Mutations in a minibinder against a Bacteroidales Crp-type protein

The target was an HTH crp-type domain-containing protein from Bacteroidales.

Target sequence: MQSFVCAAEGELEVNIIDVAGNLVKVEEIIAPRAFATPHLFGENNILPATFTVSKDSILLMATRTSVFKLISSVPQLLHSFLCVTGNCNKCTVTRLRILSYKNLRSRFVYYLMEHRTSAGIALLEHNQVQLADYLGVTRPALSKEINKMIKEGLISVDKREVTLLNMQGLKEYI

Starting minibinder: QEDFADDLIAYLAEYERRLQKSKKGKVPEIRLRLRNGGGDEVDMEASYYKDEDGNFFFFISERIKANFDLDELPKELEALIQ

All structures and effects on binding were computed, not measured.

The first candidate carried Leu8→Phe, Phe68→Trp and Glu72→Asp. Leu8, in the binder's first helix, lay against target Phe4 and Leu60, Phe68 paired its backbone with target Val53, and loop residue Glu72 contacted target Ser3, Ala49 and Phe51. On this prediction, the mutations would make binding weaker. Phe8 traded target Leu60 for Ala62 and Leu70, and Trp68 kept the pairing. Asp72 lost its hold, perhaps for lack of reach.

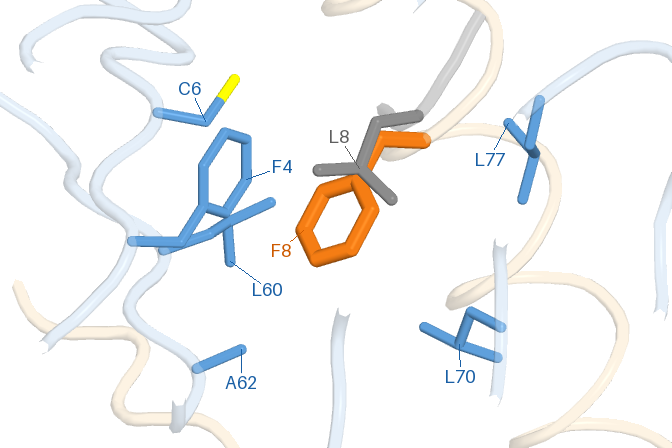
Leu8→Phe near target Phe4, Leu60, Ala62 and Leu70, with the old side chain gray, the new one orange and the target blue. Throughout, dashed lines are the polar contacts of just the one model drawn; the text goes by what most predictions agree on, which may be fewer bonds.

The starting design remained the parent for Lys50→Arg, Ser61→Tyr, Glu62→Leu and Glu72→Ala. Lys50 made no lasting contact. In the third strand, Ser61 hydrogen-bonded to target Leu59 and Glu62 grazed Ser57 and Ile58, while Glu72 lay farther along, by target Phe51. Once these were introduced, the binder became a weaker one in the model. Leu62 took over the pairing with target Leu59, suggesting that the strand had slipped, and Ala72 came free.

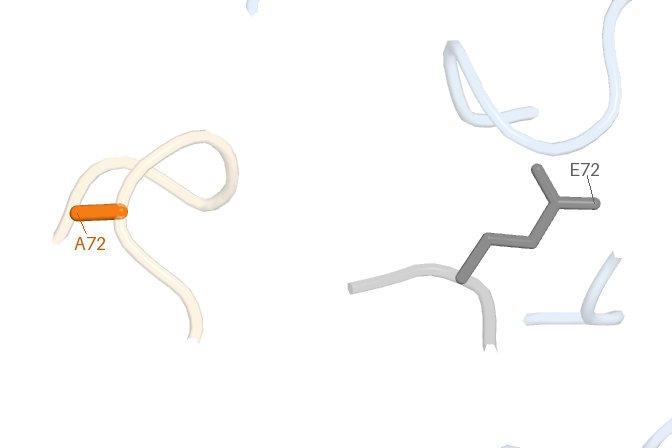
Glu72→Ala, with the old binder laid onto the new pose and no target residue close enough to draw.

Next came Glu2→Val, Tyr11→Arg, Glu72→Asp and Ile81→Met. Tyr11 rested on target Leu70, Val74 and Leu77, Glu72 held its loop contacts, and Glu2 and Ile81 were peripheral. For this binder, predicted association was strongly disfavored relative to the parent. No reliable pose emerged, though a charged arginine would plausibly suit Tyr11's hydrophobic patch poorly.

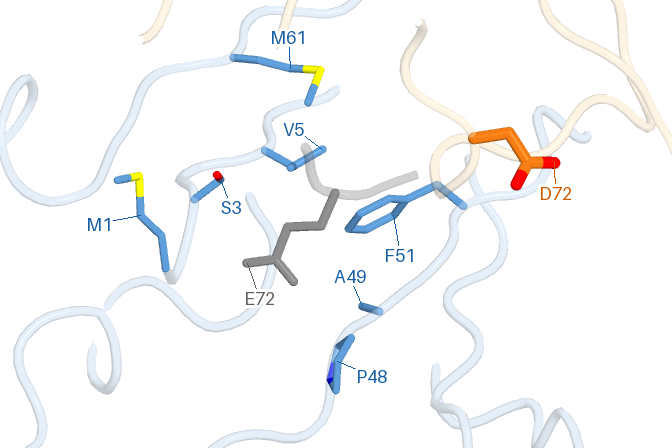
Glu72→Asp, with the variant laid onto the earlier pose near target Ser3, Ala49 and Phe51.

Another candidate combined Phe4→Leu, Lys65→Arg and Leu73→Ala. Binder Phe4 sat among target Phe4, Thr37, Ile71, Leu77, Ser80 and Phe81, Lys65 formed a salt bridge with target Asp56, and Leu73 brushed the target's N-terminus. It would seem from the prediction that these left affinity far lower. The binder could not be placed with confidence; leucine may underfill that largely hydrophobic pocket.

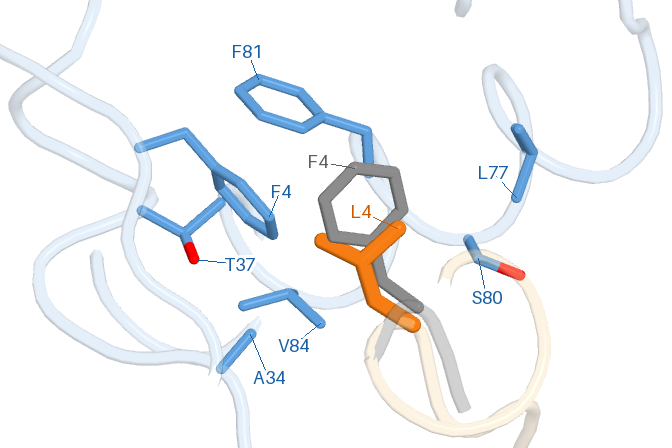
Phe4→Leu among target Phe4, Thr37, Leu77 and Phe81.

Phe4→Leu was also tried with Asp7→Leu and Phe58→Tyr. Next to the Phe4 pocket, Asp7 hydrogen-bonded to target Ser80, while Phe58 covered target Leu60 and Ala62. The computed call was that binding was sharply down. The pose was again unresolved, but leucine at position 7 could not have supplied aspartate's side-chain hydrogen bond.

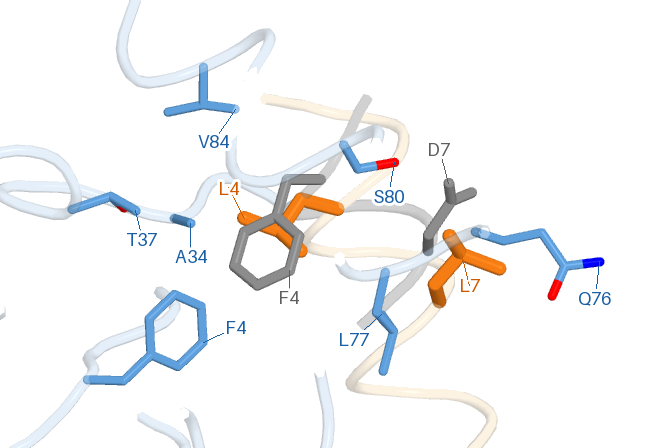
Phe4→Leu and Asp7→Leu near target Phe4, Leu77 and Ser80.

Glu2→Leu, Ala5→Met, Phe56→Met and Phe59→Leu followed. Glu2 skimmed target Arg33 and Ala5 leaned on it, Phe56 made a backbone hydrogen bond with target Ser66, and Phe59 paired with and lay against target Met61. With these introduced, predicted affinity fell steeply. Without a dependable pose, the cause could not be traced.

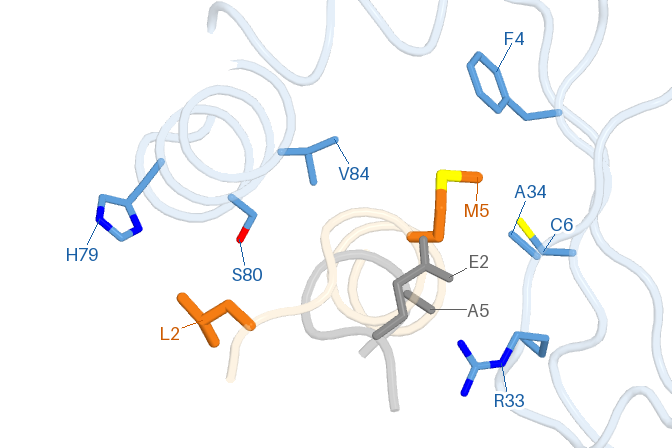
Ala5→Met and Glu2→Leu near target Cys6, Arg33 and Ala34.

The next set was Glu2→Asp, Ile9→Val, Glu62→Leu and Ile64→Lys. Glu2 and Glu62 had only glancing contacts, Ile9 touched target Ala8, and Ile64 lay on target Val53 and Leu59 while pairing with Ser57. On this prediction, the mutations would make binding stronger, and this candidate became the parent. Asp2 met target Arg33 and hydrogen-bonded to the Ala34 backbone, and Val9 stayed on Ala8. Leu62 inherited Ile64's contacts, while Lys64 moved to target Lys55 and Asp56.

The strands had evidently shifted register, with binder Phe58 now pairing with target Met61 and Ile60 with Leu59. Leucine on the hydrophobic patch and lysine by the polar loop probably suited this arrangement, although Glu62→Leu had also appeared in a losing combination.

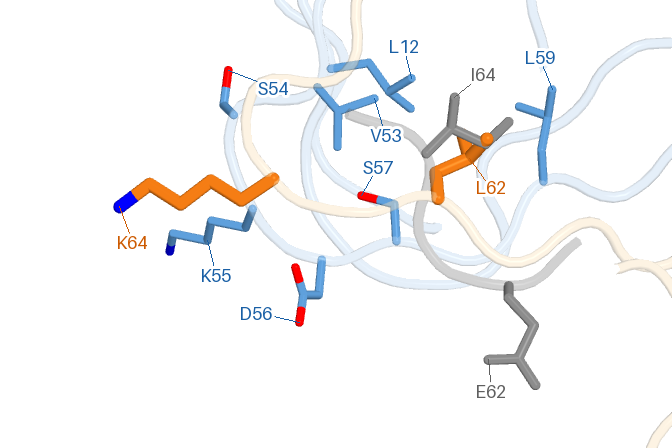
Ile64→Lys and Glu62→Leu near target Val53, Lys55, Asp56, Ser57 and Leu59, with the old binder laid onto the new pose.

This parent received Leu34→Ile, Phe56→Asn and Ala66→Val. Leu34 had no stable contact, Phe56 grazed target Ser66 and its surroundings, and Ala66, in the fourth strand, both paired with and nestled against target Val53. Once these were introduced, the modelled binder became weaker. Asn56 made a backbone hydrogen bond with Ser66. Val66 kept the pairing but not the packing, so its branched side chain may have fitted less well.

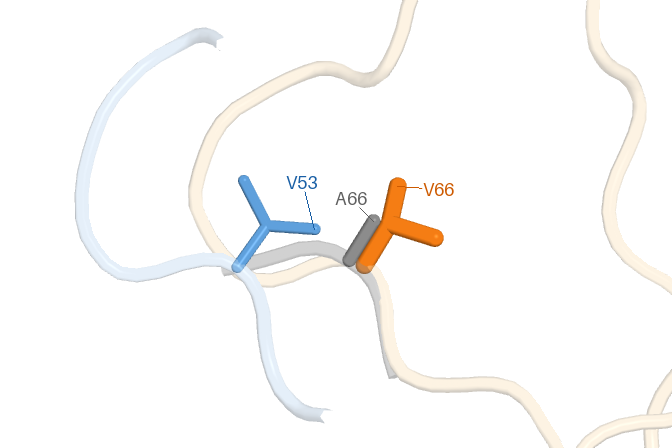
Ala66→Val beside target Val53.

Gln1→Leu, Phe4→Tyr, Ile60→Val and Asp69→Ser were then made together. Gln1 was free, Phe4 filled its pocket, Ile60 contacted target Leu59 and Met61, and Asp69 hydrogen-bonded to target Thr50. For this binder, computed association was heavily disfavored relative to the parent. Tyr4 merely brushed target Leu77, Val60 lost Met61 and Ser69 lost the hydrogen bond. The pocket may have had no place for a hydroxyl.

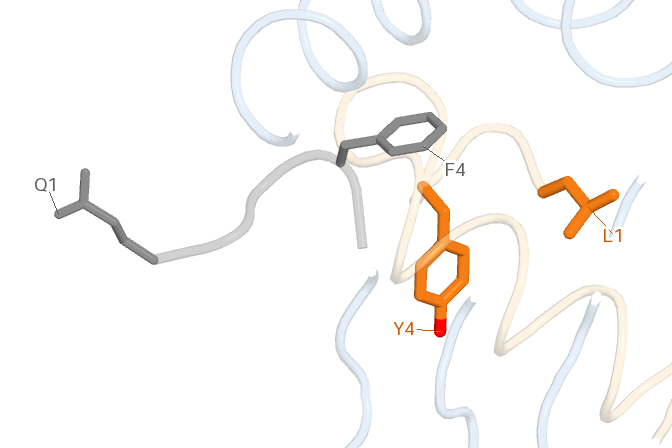
Phe4→Tyr and Gln1→Leu, with the old binder laid onto the new pose and no target residue near enough to draw.

Another candidate bore Asp3→Met, Asp6→Arg, Ala66→Val and Asn67→Gln. The aspartates lay at the helix's margin, Ala66 against target Val53, and Asn67 hydrogen-bonded to target Phe51 and Thr52. It would seem that these left predicted affinity lower. Met3 reached target Cys83 and Arg6 reached Pro32, but Gln67 kept only Thr52. Val66 again stopped packing against Val53, a possible shared cause.

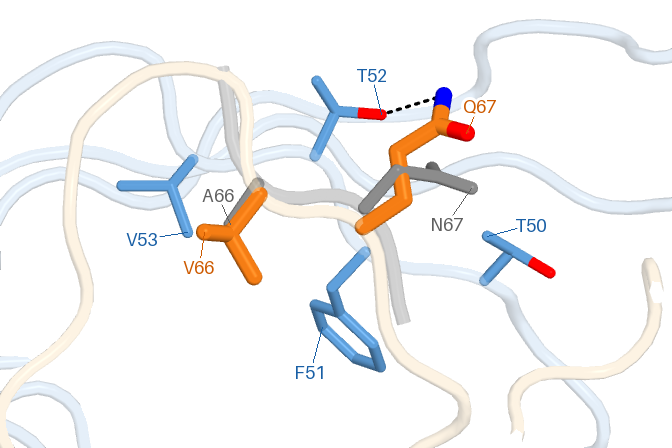
Asn67→Gln and Ala66→Val along target Thr50 to Val53.

Next were Asp6→Ile, Leu62→Arg, Asp69→Trp and Leu73→His. Asp6 grazed target Pro32, Leu62 covered Val53 and Leu59, Asp69 bonded to Thr50, and Leu73 touched Met61. The modelled call was that binding was far down. Ile6 and Trp69 found surfaces to rest on, but His73 disengaged and Arg62 moved to target Ile58. Putting a charge in place of that leucine was probably costly.

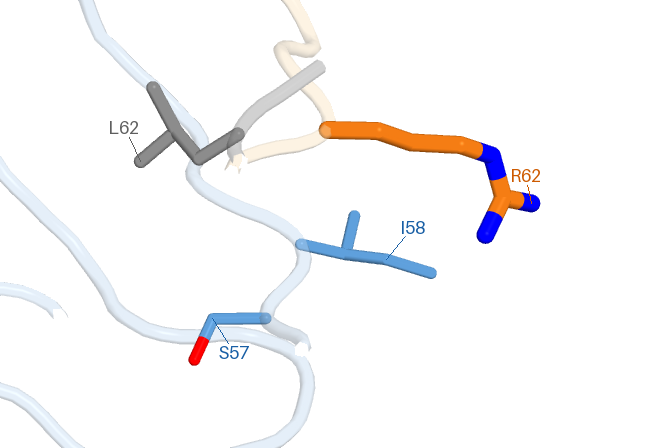
Leu62→Arg near target Ser57 and Ile58, with the old binder laid onto the new pose.

Asp6→Pro, Asp7→Trp and Phe68→Leu came next. Asp6 lay by target Pro32, Asp7 hydrogen-bonded to Ser80, and Phe68 paired with and packed against target Phe51. With these introduced, computed affinity fell markedly. Leu68 preserved its contacts, but Trp7 intruded on the pocket used by binder Phe4, which lost target Thr37. That crowding, or proline's disruption of the helix, could explain the drop.

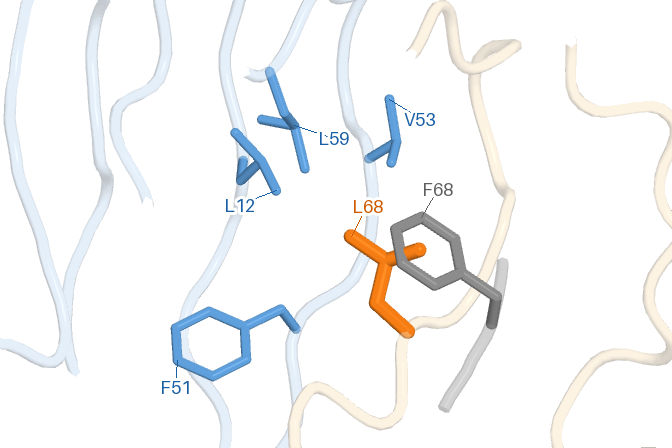
Phe68→Leu near target Leu12, Phe51, Val53 and Leu59.

The following candidate had Gly37→Pro, Arg63→Lys and Asn67→Thr. Gly37, in a loop, had no lasting contact, Arg63 skimmed target Val53 and Asp56, and Asn67 hydrogen-bonded to target Phe51 and Thr52. On this prediction, the mutations would make binding stronger, and they were carried forward. Pro37 settled against target Thr50, Lys63 stayed peripheral, and Thr67 gave up the hydrogen bonds. Proline may have stiffened the loop and threonine favored the strand, but neither was tested alone.

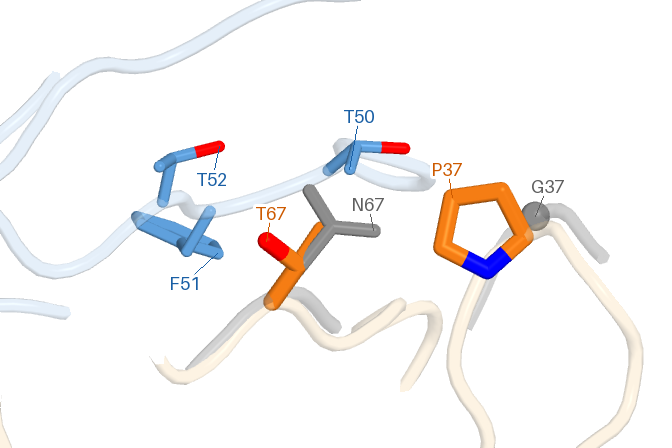
Asn67→Thr and Gly37→Pro near target Thr50, Phe51 and Thr52.

The new parent was given Phe4→Leu, Ile60→Glu, Phe68→Thr and Leu70→Met. Phe4 occupied its pocket, while the other three paired with target strands and together covered Val5, Phe51 and Met61. Once these were introduced, the binder was predicted to be much weaker. No convincing pose was found, plausibly because so much hydrophobic surface was removed at once.

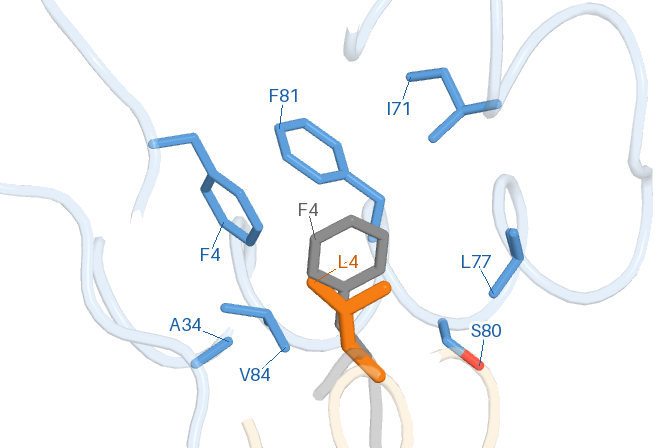
Phe4→Leu among target Phe4, Ile71, Leu77 and Phe81.

Val9→Ala, Phe56→Arg and Glu78→Asp were tried next. Val9 touched target Ala8, Phe56 grazed Ser66, and Glu78, in the second helix, rested on Met1. For this binder, modelled association was strongly disfavored relative to the parent. Ala9 moved to target Cys6, Arg33 and Ala34, Asp2 lost its contacts, and Asp78 left Met1. Arg56 gained a backbone hydrogen bond with Ser66. The first helix had apparently slid, perhaps for want of valine's bulk.

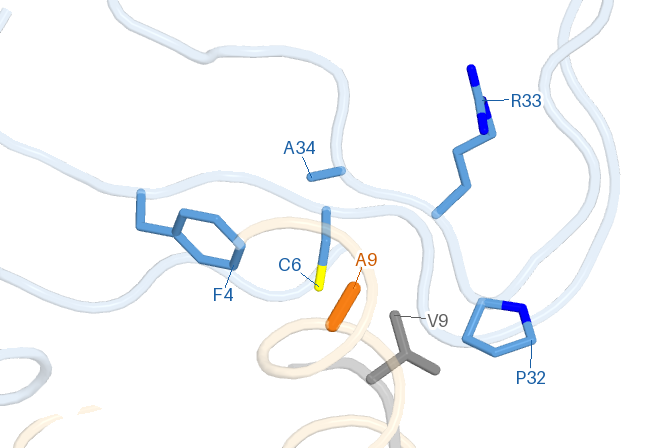
Val9→Ala near target Cys6, Arg33 and Ala34, with the old binder laid onto the new pose.

Leu8→Met, Phe58→Leu, Lys64→Arg and Ala66→Glu made up another candidate. Leu8 contacted target Phe4, Leu60 and Leu77, Phe58 lay on Met61, Lys64 met Lys55 and Asp56, and Ala66 sat against Val53. It would seem that these left computed affinity lower. Leu58 kept its contacts and Arg64 added target Ser54. Met8, however, traded target Leu60 for Leu70, and Glu66 stopped packing on Val53, echoing earlier losses that may have mattered here too.

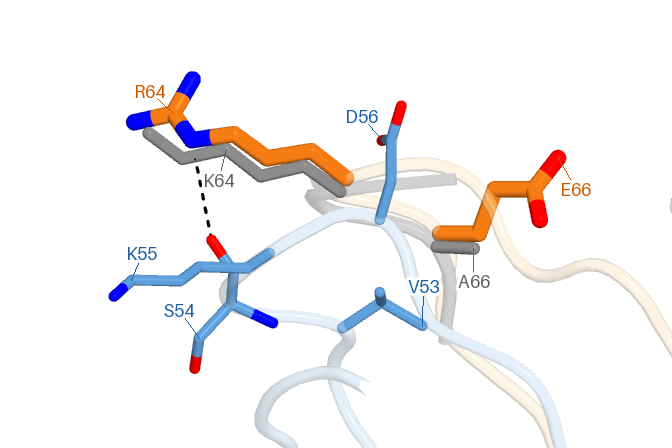
Lys64→Arg and Ala66→Glu along target Val53 to Asp56.

The best design carried Glu2→Asp, Ile9→Val, Gly37→Pro, Glu62→Leu, Arg63→Lys, Ile64→Lys and Asn67→Thr. It was predicted to bind far better than the start, with a confidently modelled interface.

Final sequence: QDDFADDLVAYLAEYERRLQKSKKGKVPEIRLRLRNPGGDEVDMEASYYKDEDGNFFFFISLKKKATFDLDELPKELEALIQ

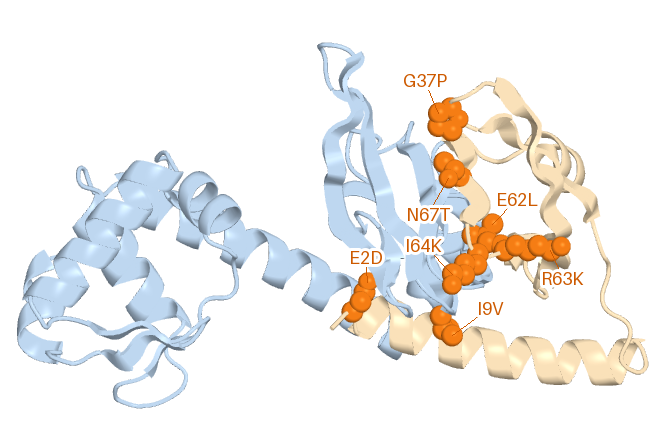
The final complex, with the target pale blue, the binder pale orange and side chains that differ from the start as orange spheres.

Since mutations always came in groups, preferences at single positions remain inferences. The predictions favor a helix with phenylalanine at binder position 4, filling the pocket around target Phe4, Leu77 and Phe81; every candidate with leucine or tyrosine there fared far worse. Around it they favor Leu8 on target Leu60, Val9 on Ala8 and Tyr11 on the hydrophobic patch at Val74, with Asp2 and Asp7 hydrogen-bonding at the rim.

They also favor strands that pair with the target's backbone, with hydrophobic side chains at binder positions 58, 60, 62, 68 and 70 covering target Met61, Leu59, Val53 and Phe51. Lysine at 64 suits the polar loop, a small alanine at 66 fits against Val53, and Asp69 and Pro37 meet target Thr50. The changes to avoid appear to be charges at 11, 60 or 62, larger residues at 66, hydrophobic bulk at 7 and proline within the first helix.